Student: The target is an HTH cro/C1-type domain-containing protein from Gemella, possibly just one domain of it, and the binder is a nanobody.

Target sequence: MAPRNKHAKLQKRITDVCKANINFAILMGMSNVTLVKKLKDDGIWTTEEINKACKILQIPISEIPSYFF

Starting nanobody: QVQLQQSGGGLVQAGGSLRLSCAASGRTSSIYSIGWFRQAPGKEREFVGGIHLRVNIPTYADSVRGRFTISRDDAKATVYLQMNSLKPEDTAVYYCATLFTKEMGFEPEDYDIWGQGTQVTVSS

Modelled complex:
């Protein structure tokens, strides 16, 4: 049984919009190390982080579950 | 200390184009982002678009995406807002603003220094 990768869609969106994780991390105001940890399956995102990420990545609010959960 | 001087703007018919300029002076090396905001009469100031100058990634509000483009001329310390396919609902006072922290901001309260504003009026 393969591990669940709940952040795969988010990772693709980060690459499409920001071209690299480091660029997205800069825009979010977090370190690249912190971002890598949040992108793991057990990564934790606050409501404030999700809202800001959606503005940067242009994710509609209705799609938040598919990107973050 | 940073100062922003705006230029451009004016009256244009629906479907037309305008280019706004935001020229920065002073300690411009401290600027991380330039944001564009607009305020229509009786409404709150709203984010239109912005660019983070270190990673060179623009972000746009949904209402203008595909119609507005942000560009920059580093030699002139100037950021531009190219507005195409203008609609009457784009009528507002447009402001540019700077952000001195390295993250991107999307609310007026996030921004430190503001330009004087320029009127854009789109007639039908």
């Amino acid at each position: 049984m393969a591990p669940r990768n709940k952040h795969a869609k988010l990772q693709k969106r980060i690459t499409d919009v920001c071209k690299a994780n480091i660029n997205f991390a800069i825009l979010m105001g977090m370190s690249n190390v912190t971002l890598v940890k949040k992108l793991k399956d057990d990564g934790i995102w606050t409501t404030e982080e999700i809202n800001k990420a959606c503005k940067i990545l242009q994710i509609p609010i209705s799609e938040i579950p598919s990107y973050f959960f | 200390q940073v100062q922003l001087q705006q230029s451009g703007g004016g009256l244009v018919q629906a479907g037309g184009s305008l280019r706004l300029s935001c020229a920065a002076s002073g300690r411009t090396s401290s600027i991380y982002s330039i944001g564009w905001f607009r305020q229509a009469p009786g409404k709150e100031r709203e984010f239109v678009g912005g660019i983070h100058l270190r990673v060179n990634i623009p972000t746009y509000a949904d209402s203008v995406r595909g119609r507005f483009t942000i560009s920059r001329d580093d030699a002139k310390a100037t950021v531009y807002l190219q507005m195409n396919s203008l609609k009457p609902e784009d009528t507002a006072v447009y402001y540019c603003a700077t952000l001195f922290t390295k993250e991107m901001g999307f609310e007026p309260e996030d921004y430190d220094i503001w330009g004087q504003g320029t009127q854009v009026t789109v007639s039908s």

Where do they meet?

Tutor: On the target's helical residues Val17, Cys18, Asn23, Ile26, Leu27, Met28, Lys52, Lys55 and Ile56, with loop residues Gly29 and Gln58. Nanobody numbering simply runs along the chain. All structures and binding effects here come from computation, not measurement.

Student: Each variant is compared with its parent, the best design so far. How should p.Glu103Leu rank?

Tutor: Below the parent, by prediction. Glu103, in the binder's CDR3 loop, lies against target Gly29 and forms a salt bridge with target Lys52. Leucine brings a branched, uncharged side chain to that spot, and the variant has no reliable pose to show what goes wrong.

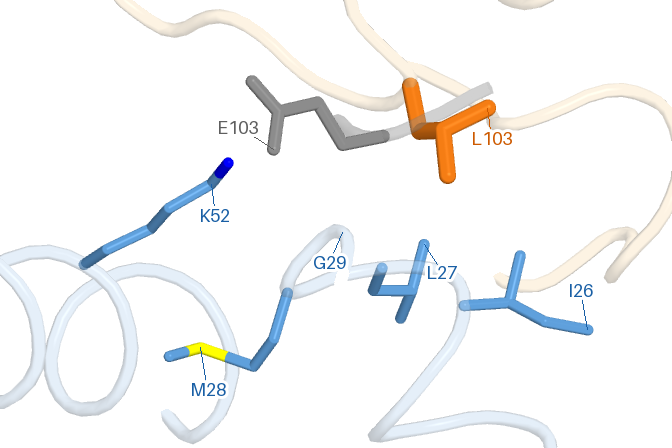
The p.Glu103Leu mutation near target Gly29 and Lys52, with the old side chain gray, the new one orange and target residues blue. These views use one predicted model apiece and draw its polar contacts as dashes; a bond that most other predictions lack is treated as absent in the text.

Student: Could p.Thr59Ser cost the binder some grip?

Tutor: No, the predicted grip tightens, and this becomes the parent. Either residue at this CDR2 position only grazes target Lys55 and Ile56. Serine keeps the hydroxyl and drops a methyl group, but the contacts don't explain the gain.

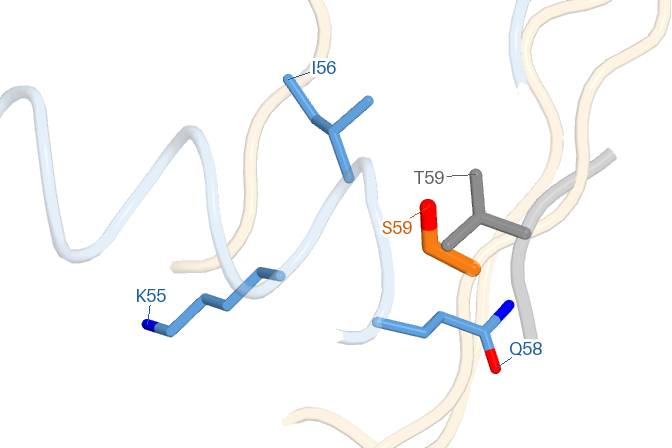
The p.Thr59Ser mutation with target Lys55, Ile56 and Gln58.

Student: Does p.Val55Phe bind less well than that parent?

Tutor: Yes, less well in the model. Like valine, the CDR2 phenylalanine rests on target Asn23, Ile26 and Leu27. Binder Ser59 and Tyr60 gain hydrogen bonds, but Ile57 loses target Leu27, and Glu103 loses Gly29 and its Lys52 bridge. The bulky ring may shift how the binder sits.

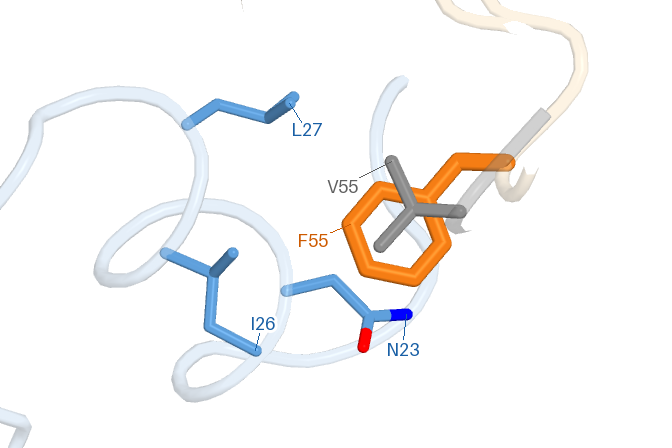
The p.Val55Phe mutation with target Asn23, Ile26 and Leu27.

Student: Where does p.Phe106Tyr rank?

Tutor: It is predicted below the parent. Both rings at this CDR3 position lie against target Lys52, Lys55 and Ile56, so the contact partners give no explanation. Lysine stems and isoleucine offer a greasy surface, which perhaps suits the added hydroxyl poorly.

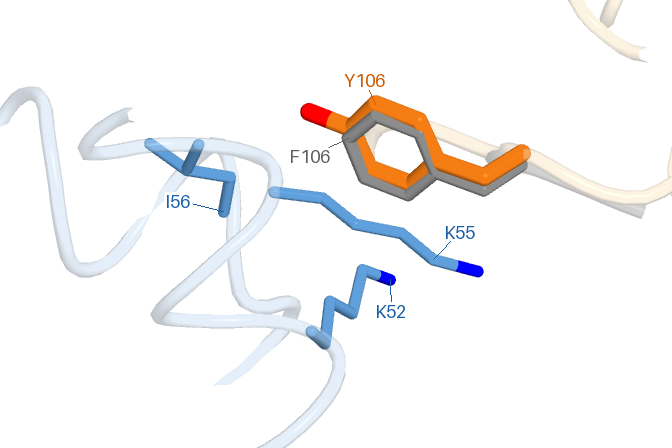
The p.Phe106Tyr mutation with target Lys52, Lys55 and Ile56.

Student: Could p.Pro58Thr, p.Glu103Gln and p.Phe106His together loosen the grip?

Tutor: Yes, the computed grip loosens greatly, and no pose is dependable. The parent's Pro58, in CDR2, only brushes target Gln58. The other mutations remove the charge facing target Lys52 and make the ring on Ile56 more polar. Their effects can't be separated.

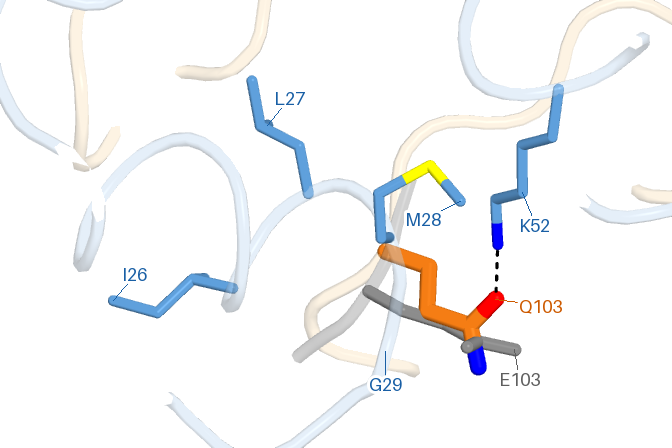
The p.Glu103Gln mutation with target Ile26, Gly29 and Lys52.

Student: Does the variant with p.Val55Tyr, p.Pro58Arg and p.Met104Arg bind less well?

Tutor: Yes, far less well by prediction, with its placement uncertain. The parent's Met104, in CDR3, packs against target Leu27, and backbone hydrogen bonds tie it to Leu27 and Lys52. Arginine puts positive charge near that leucine and lysine, while tyrosine adds bulk at 55. Any of the three mutations could contribute.

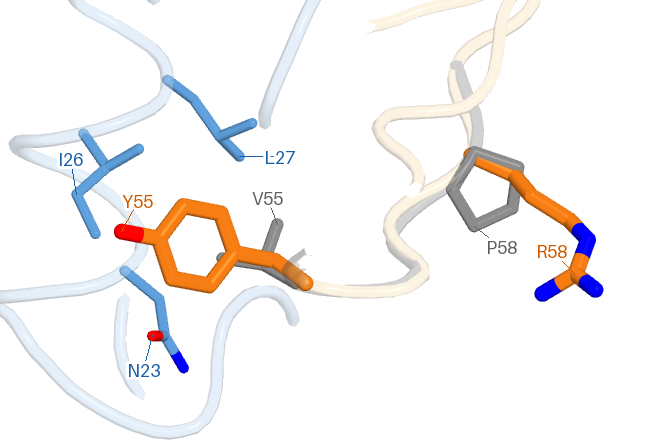
The p.Val55Tyr and p.Pro58Arg mutations, laid onto the earlier design's pose, with target Asn23, Ile26 and Leu27.

Student: How about the ranking with p.Ile34Val, p.Lys102Arg and p.Pro108Ala?

Tutor: Above the parent in the predictions, so all three carry forward. Binder positions 34, in CDR1, and 108, in CDR3, have no lasting target contact before or after. Arg102 skims target Ile26, as lysine does. A change in loop shape is conceivable, but the contacts single out no mutation.

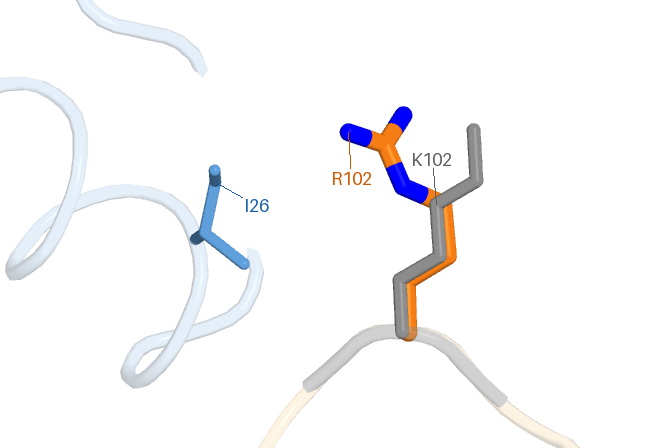
The p.Lys102Arg mutation with target Ile26.

Student: Might p.Gly105Gln cost some grip?

Tutor: No, the modelled grip tightens, making this the new parent. Glycine has no steady contact, whereas glutamine just reaches target Lys52. That light touch may help, or replacing a flexible glycine may steady CDR3 between Met104 and Phe106.

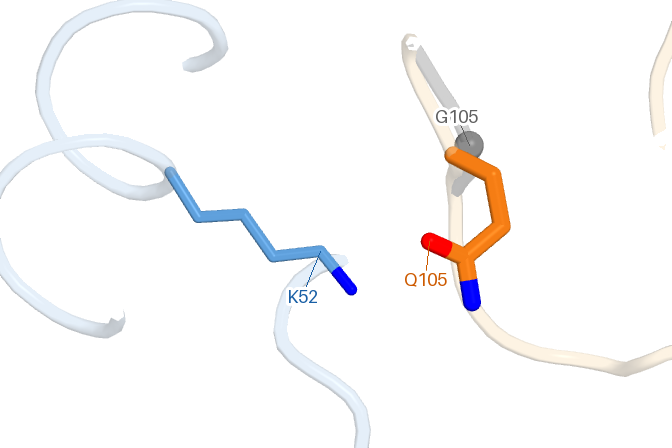
The p.Gly105Gln mutation with target Lys52.

Student: Does p.Ile57Gly bind less well?

Tutor: Yes, it is expected to bind far less well. Ile57, in CDR2, covers target Cys18 and Leu27, and glycine keeps neither contact. The salt bridge from binder Glu107 to target Lys55 also goes. This hydrophobic patch seems to need a side chain to bury it.

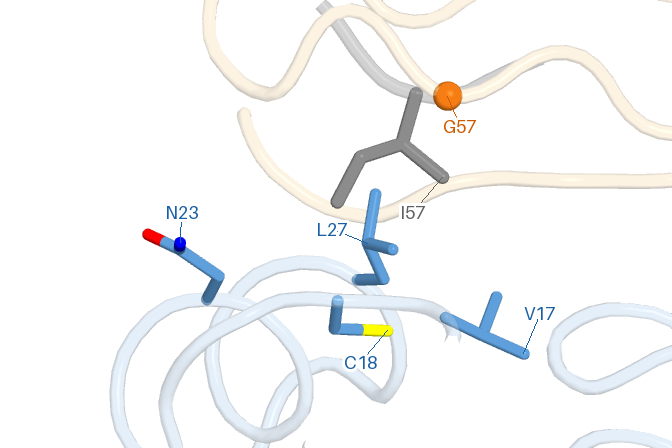
The p.Ile57Gly mutation with target Val17, Cys18, Asn23 and Leu27.

Student: How should p.Glu103Ala be ranked?

Tutor: About level in the predictions, so the parent stays. Alanine gives up the bridge to target Lys52 and only lightly touches that residue and Ile26 through Gly29, while binder Arg102 settles against Ile26. The bridge therefore looks dispensable, and leucine's earlier trouble may reflect its shape more than the lost charge.

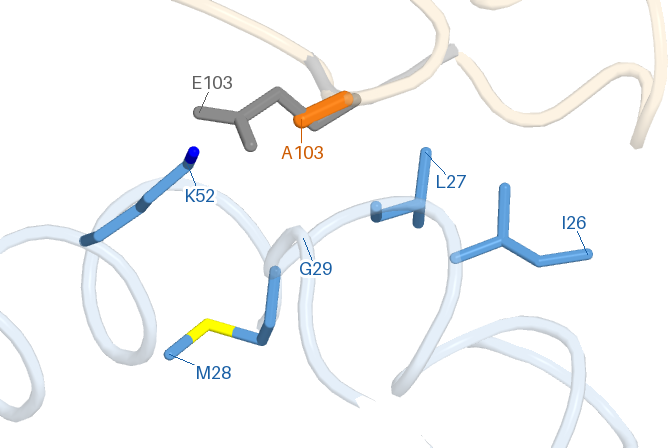
The p.Glu103Ala mutation with target Ile26, Leu27, Met28, Gly29 and Lys52.

Student: Could p.Arg54Lys weaken the hold?

Tutor: No, the predicted hold stays much as before, and arginine is kept. Both residues are positive, and neither makes a persistent target contact from this CDR2 position.

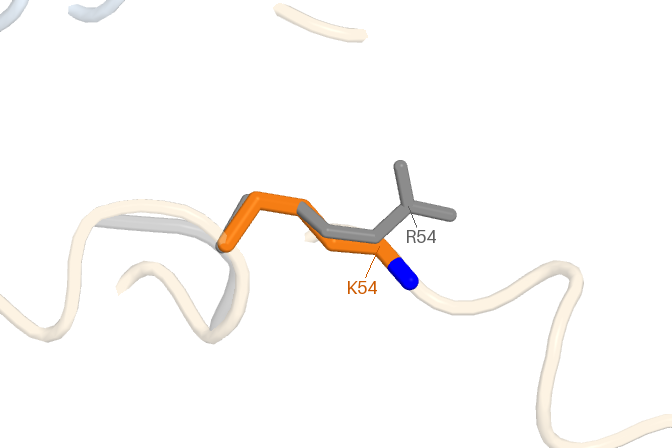
The p.Arg54Lys mutation, with no target residue close enough to draw.

Student: Is p.Val55Leu a weaker binder than the parent?

Tutor: No, it binds about as well in the model, and valine stays. Leucine keeps target Asn23 and Leu27 but loses Ile26. Binder Ser59 gains hydrogen bonds to the target's Lys55 backbone and Gln58, and Tyr60 gains one to Gln58. Those also appear with phenylalanine, so they evidently don't ensure improvement.

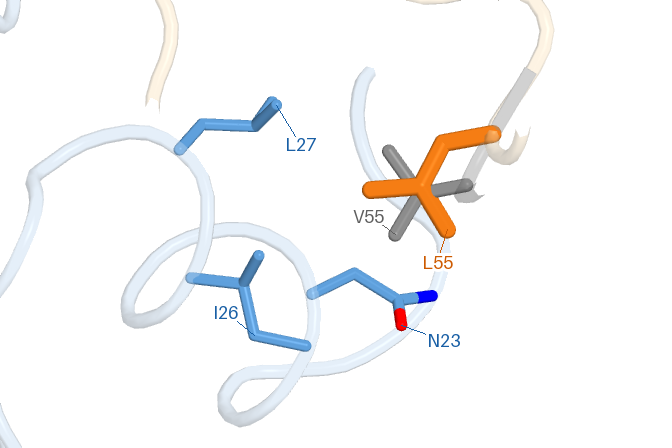
The p.Val55Leu mutation with target Asn23, Ile26 and Leu27.

Student: Where do p.Ser59Thr, p.Glu103Pro and p.Gln105Gly together rank?

Tutor: Far below the parent, as computed. Two of these undo earlier gains: Thr59 still grazes target Lys55 and Ile56, but Gly105 loses its touch on Lys52. Pro103 leans on target Ile26 and Gly29 with no salt bridge. Target Leu27 loses its packing with Ile57 and Met104, and its backbone hydrogen bond to Met104. Proline may distort the loop, though it isn't tested alone.

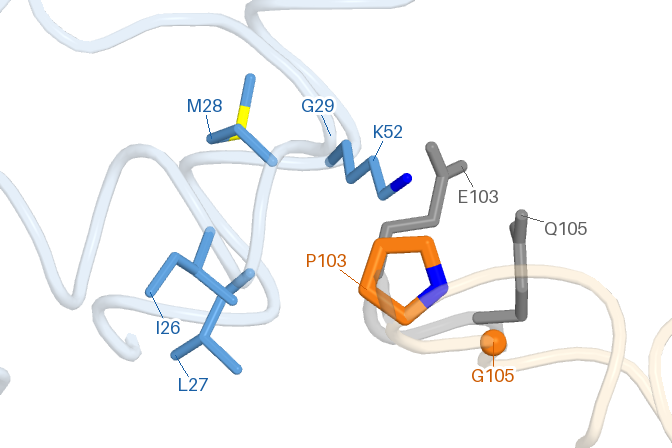
The p.Glu103Pro and p.Gln105Gly mutations with target Ile26, Leu27, Gly29 and Lys52.

Student: Could p.His52Ile, p.Glu103Trp and p.Phe106Tyr cost some grip?

Tutor: Yes, the predicted grip loosens sharply, with no trustworthy pose. The variant replaces CDR2's His52, which rests on target Leu27, and brings a large ring to the position beside target Gly29. Tyr106 is already unfavorable alone, but the other two mutations' shares are unknown.

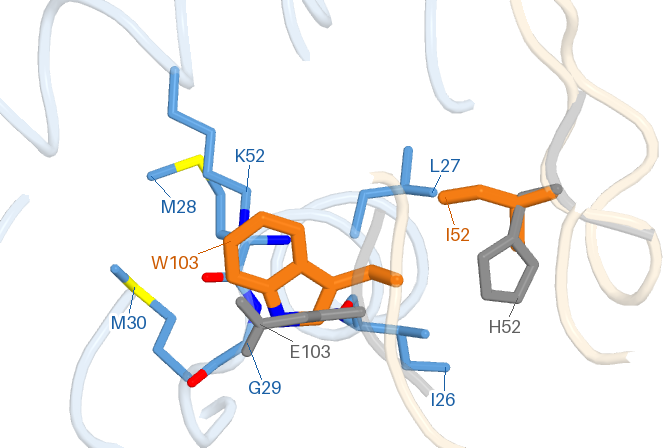
The p.Glu103Trp and p.His52Ile mutations, laid onto the earlier design's pose, with target Ile26, Leu27, Gly29 and Lys52.

Student: Do p.Ile57Trp, p.Met104Leu and p.Gln105Trp make it bind less well?

Tutor: Yes, far less well according to the model, which settles on no firm pose. Two side chains that pack against target Leu27 change shape at once, and tryptophan replaces the glutamine near target Lys52. All three newcomers are hydrophobic, so greasiness alone appears insufficient. Crowding is a possible cause.

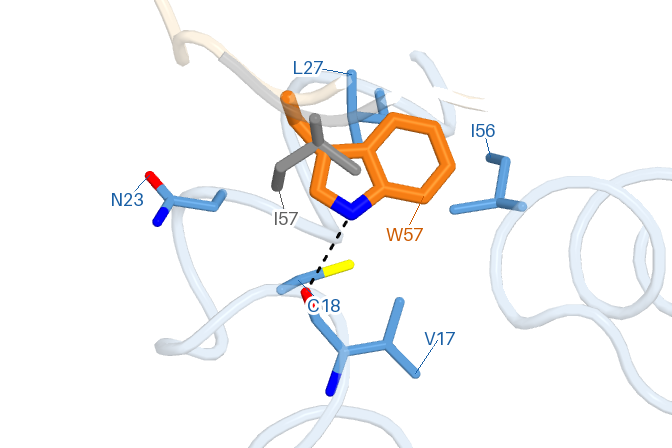
The p.Ile57Trp mutation with target Val17, Cys18, Leu27 and Ile56.

Student: How does p.Met104Glu rank?

Tutor: Far below the parent in predicted binding, without a credible pose. Glutamate could in principle keep methionine's backbone hydrogen bonds and even pair with target Lys52. But methionine's side chain lies on target Leu27, and burying a charge there is probably costly.

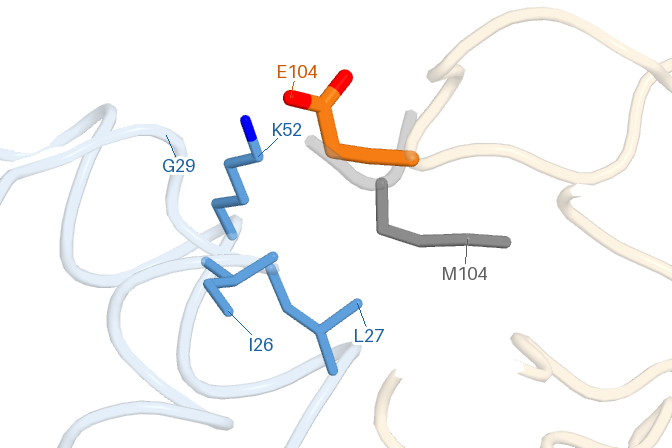
The p.Met104Glu mutation with target Ile26, Leu27, Gly29 and Lys52.

Student: Could p.Phe106Leu loosen the grip?

Tutor: Yes, the modelled grip loosens. Leucine keeps target Lys52 and Lys55 but loses Ile56, and binder Glu107 loses its bridge to Lys55. New contacts from Ser59 to target Ile56, and from Tyr60 to Lys55 and Gln58, apparently don't compensate. Taken with the tyrosine result, this suggests a preference for a nonpolar ring.

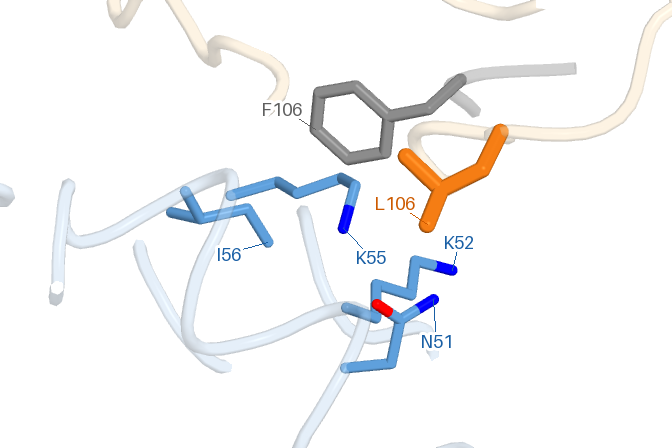
The p.Phe106Leu mutation with target Asn51, Lys52, Lys55 and Ile56.

Student: Does p.Pro58Tyr bind less well?

Tutor: No, about equally well by prediction, so proline remains. In this parent it has no steady contact, while tyrosine brushes target Ile56 and Gln58. Binder Ile57 gains target Val17, and Ser59 hydrogen-bonds to Lys55 and Gln58. However, framework Arg65 stops packing against Gln58, and the Glu107 bridge disappears. Gains and losses may cancel.

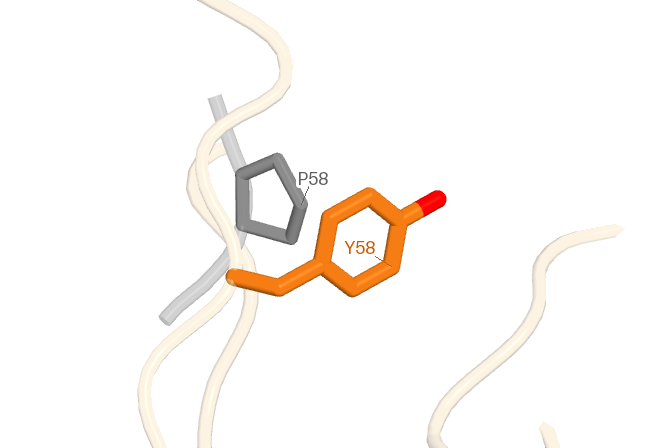
The p.Pro58Tyr mutation, with no target residue close enough to draw.

Student: How should p.His52Ala, p.Gln105Asp and p.Phe106Gln together be ranked?

Tutor: Far below the parent in the predictions, with the pose unresolved. Alanine removes the ring on target Leu27, glutamine removes the ring on Lys52, Lys55 and Ile56, and aspartate adds charge near Lys52. Lost packing is a plausible cause, but no single mutation can be blamed.

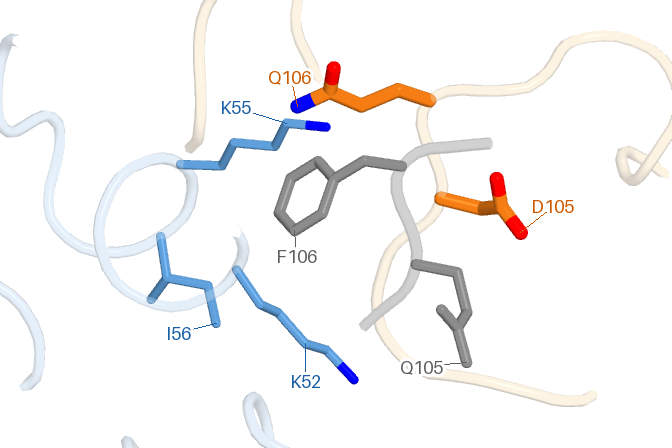
The p.Phe106Gln and p.Gln105Asp mutations with target Lys52, Lys55 and Ile56.

Student: Which design is best overall?

Tutor: The one carrying p.Ile34Val, p.Thr59Ser, p.Lys102Arg, p.Gly105Gln and p.Pro108Ala. It is predicted to bind far better than the start, with a confidently modelled interface.

Final nanobody: QVQLQQSGGGLVQAGGSLRLSCAASGRTSSIYSVGWFRQAPGKEREFVGGIHLRVNIPSYADSVRGRFTISRDDAKATVYLQMNSLKPEDTAVYYCATLFTREMQFEAEDYDIWGQGTQVTVSS

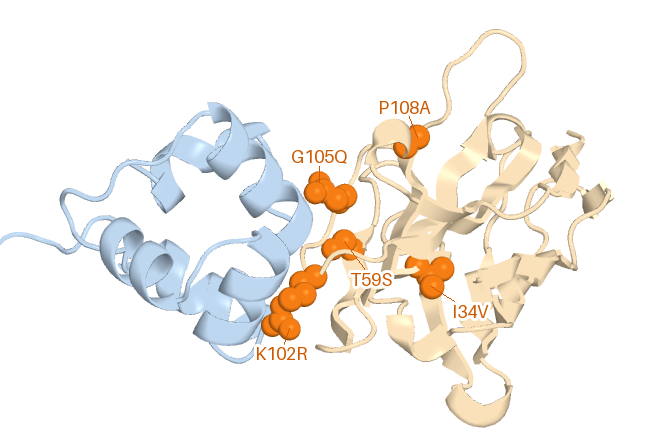
The final complex, with the target pale blue, the binder pale orange and side chains that differ from the start as orange spheres.

Student: So what does this target want from a binder?

Tutor: The predictions favor preserving the hydrophobic core and adjusting its edges, where the gains arise. Binder His52, Val55, Ile57 and Met104 surround target Leu27. Position 55 suits a modest aliphatic residue, 57 a hydrophobic side chain reaching target Cys18, and 104 methionine with its backbone hydrogen bonds. Position 106 favors phenylalanine against target Lys52, Lys55 and Ile56.

Around that core, binder Arg65 hydrogen-bonds to target Gln58 and Glu107 pairs with Lys55, though neither is tested by mutation. Serine is favored at 59 and glutamine at 105, while 103 accepts glutamate or alanine. The predictions argue against a bulky ring at 55, glycine at 57, leucine at 103, a charge at 104, and tyrosine or leucine at 106.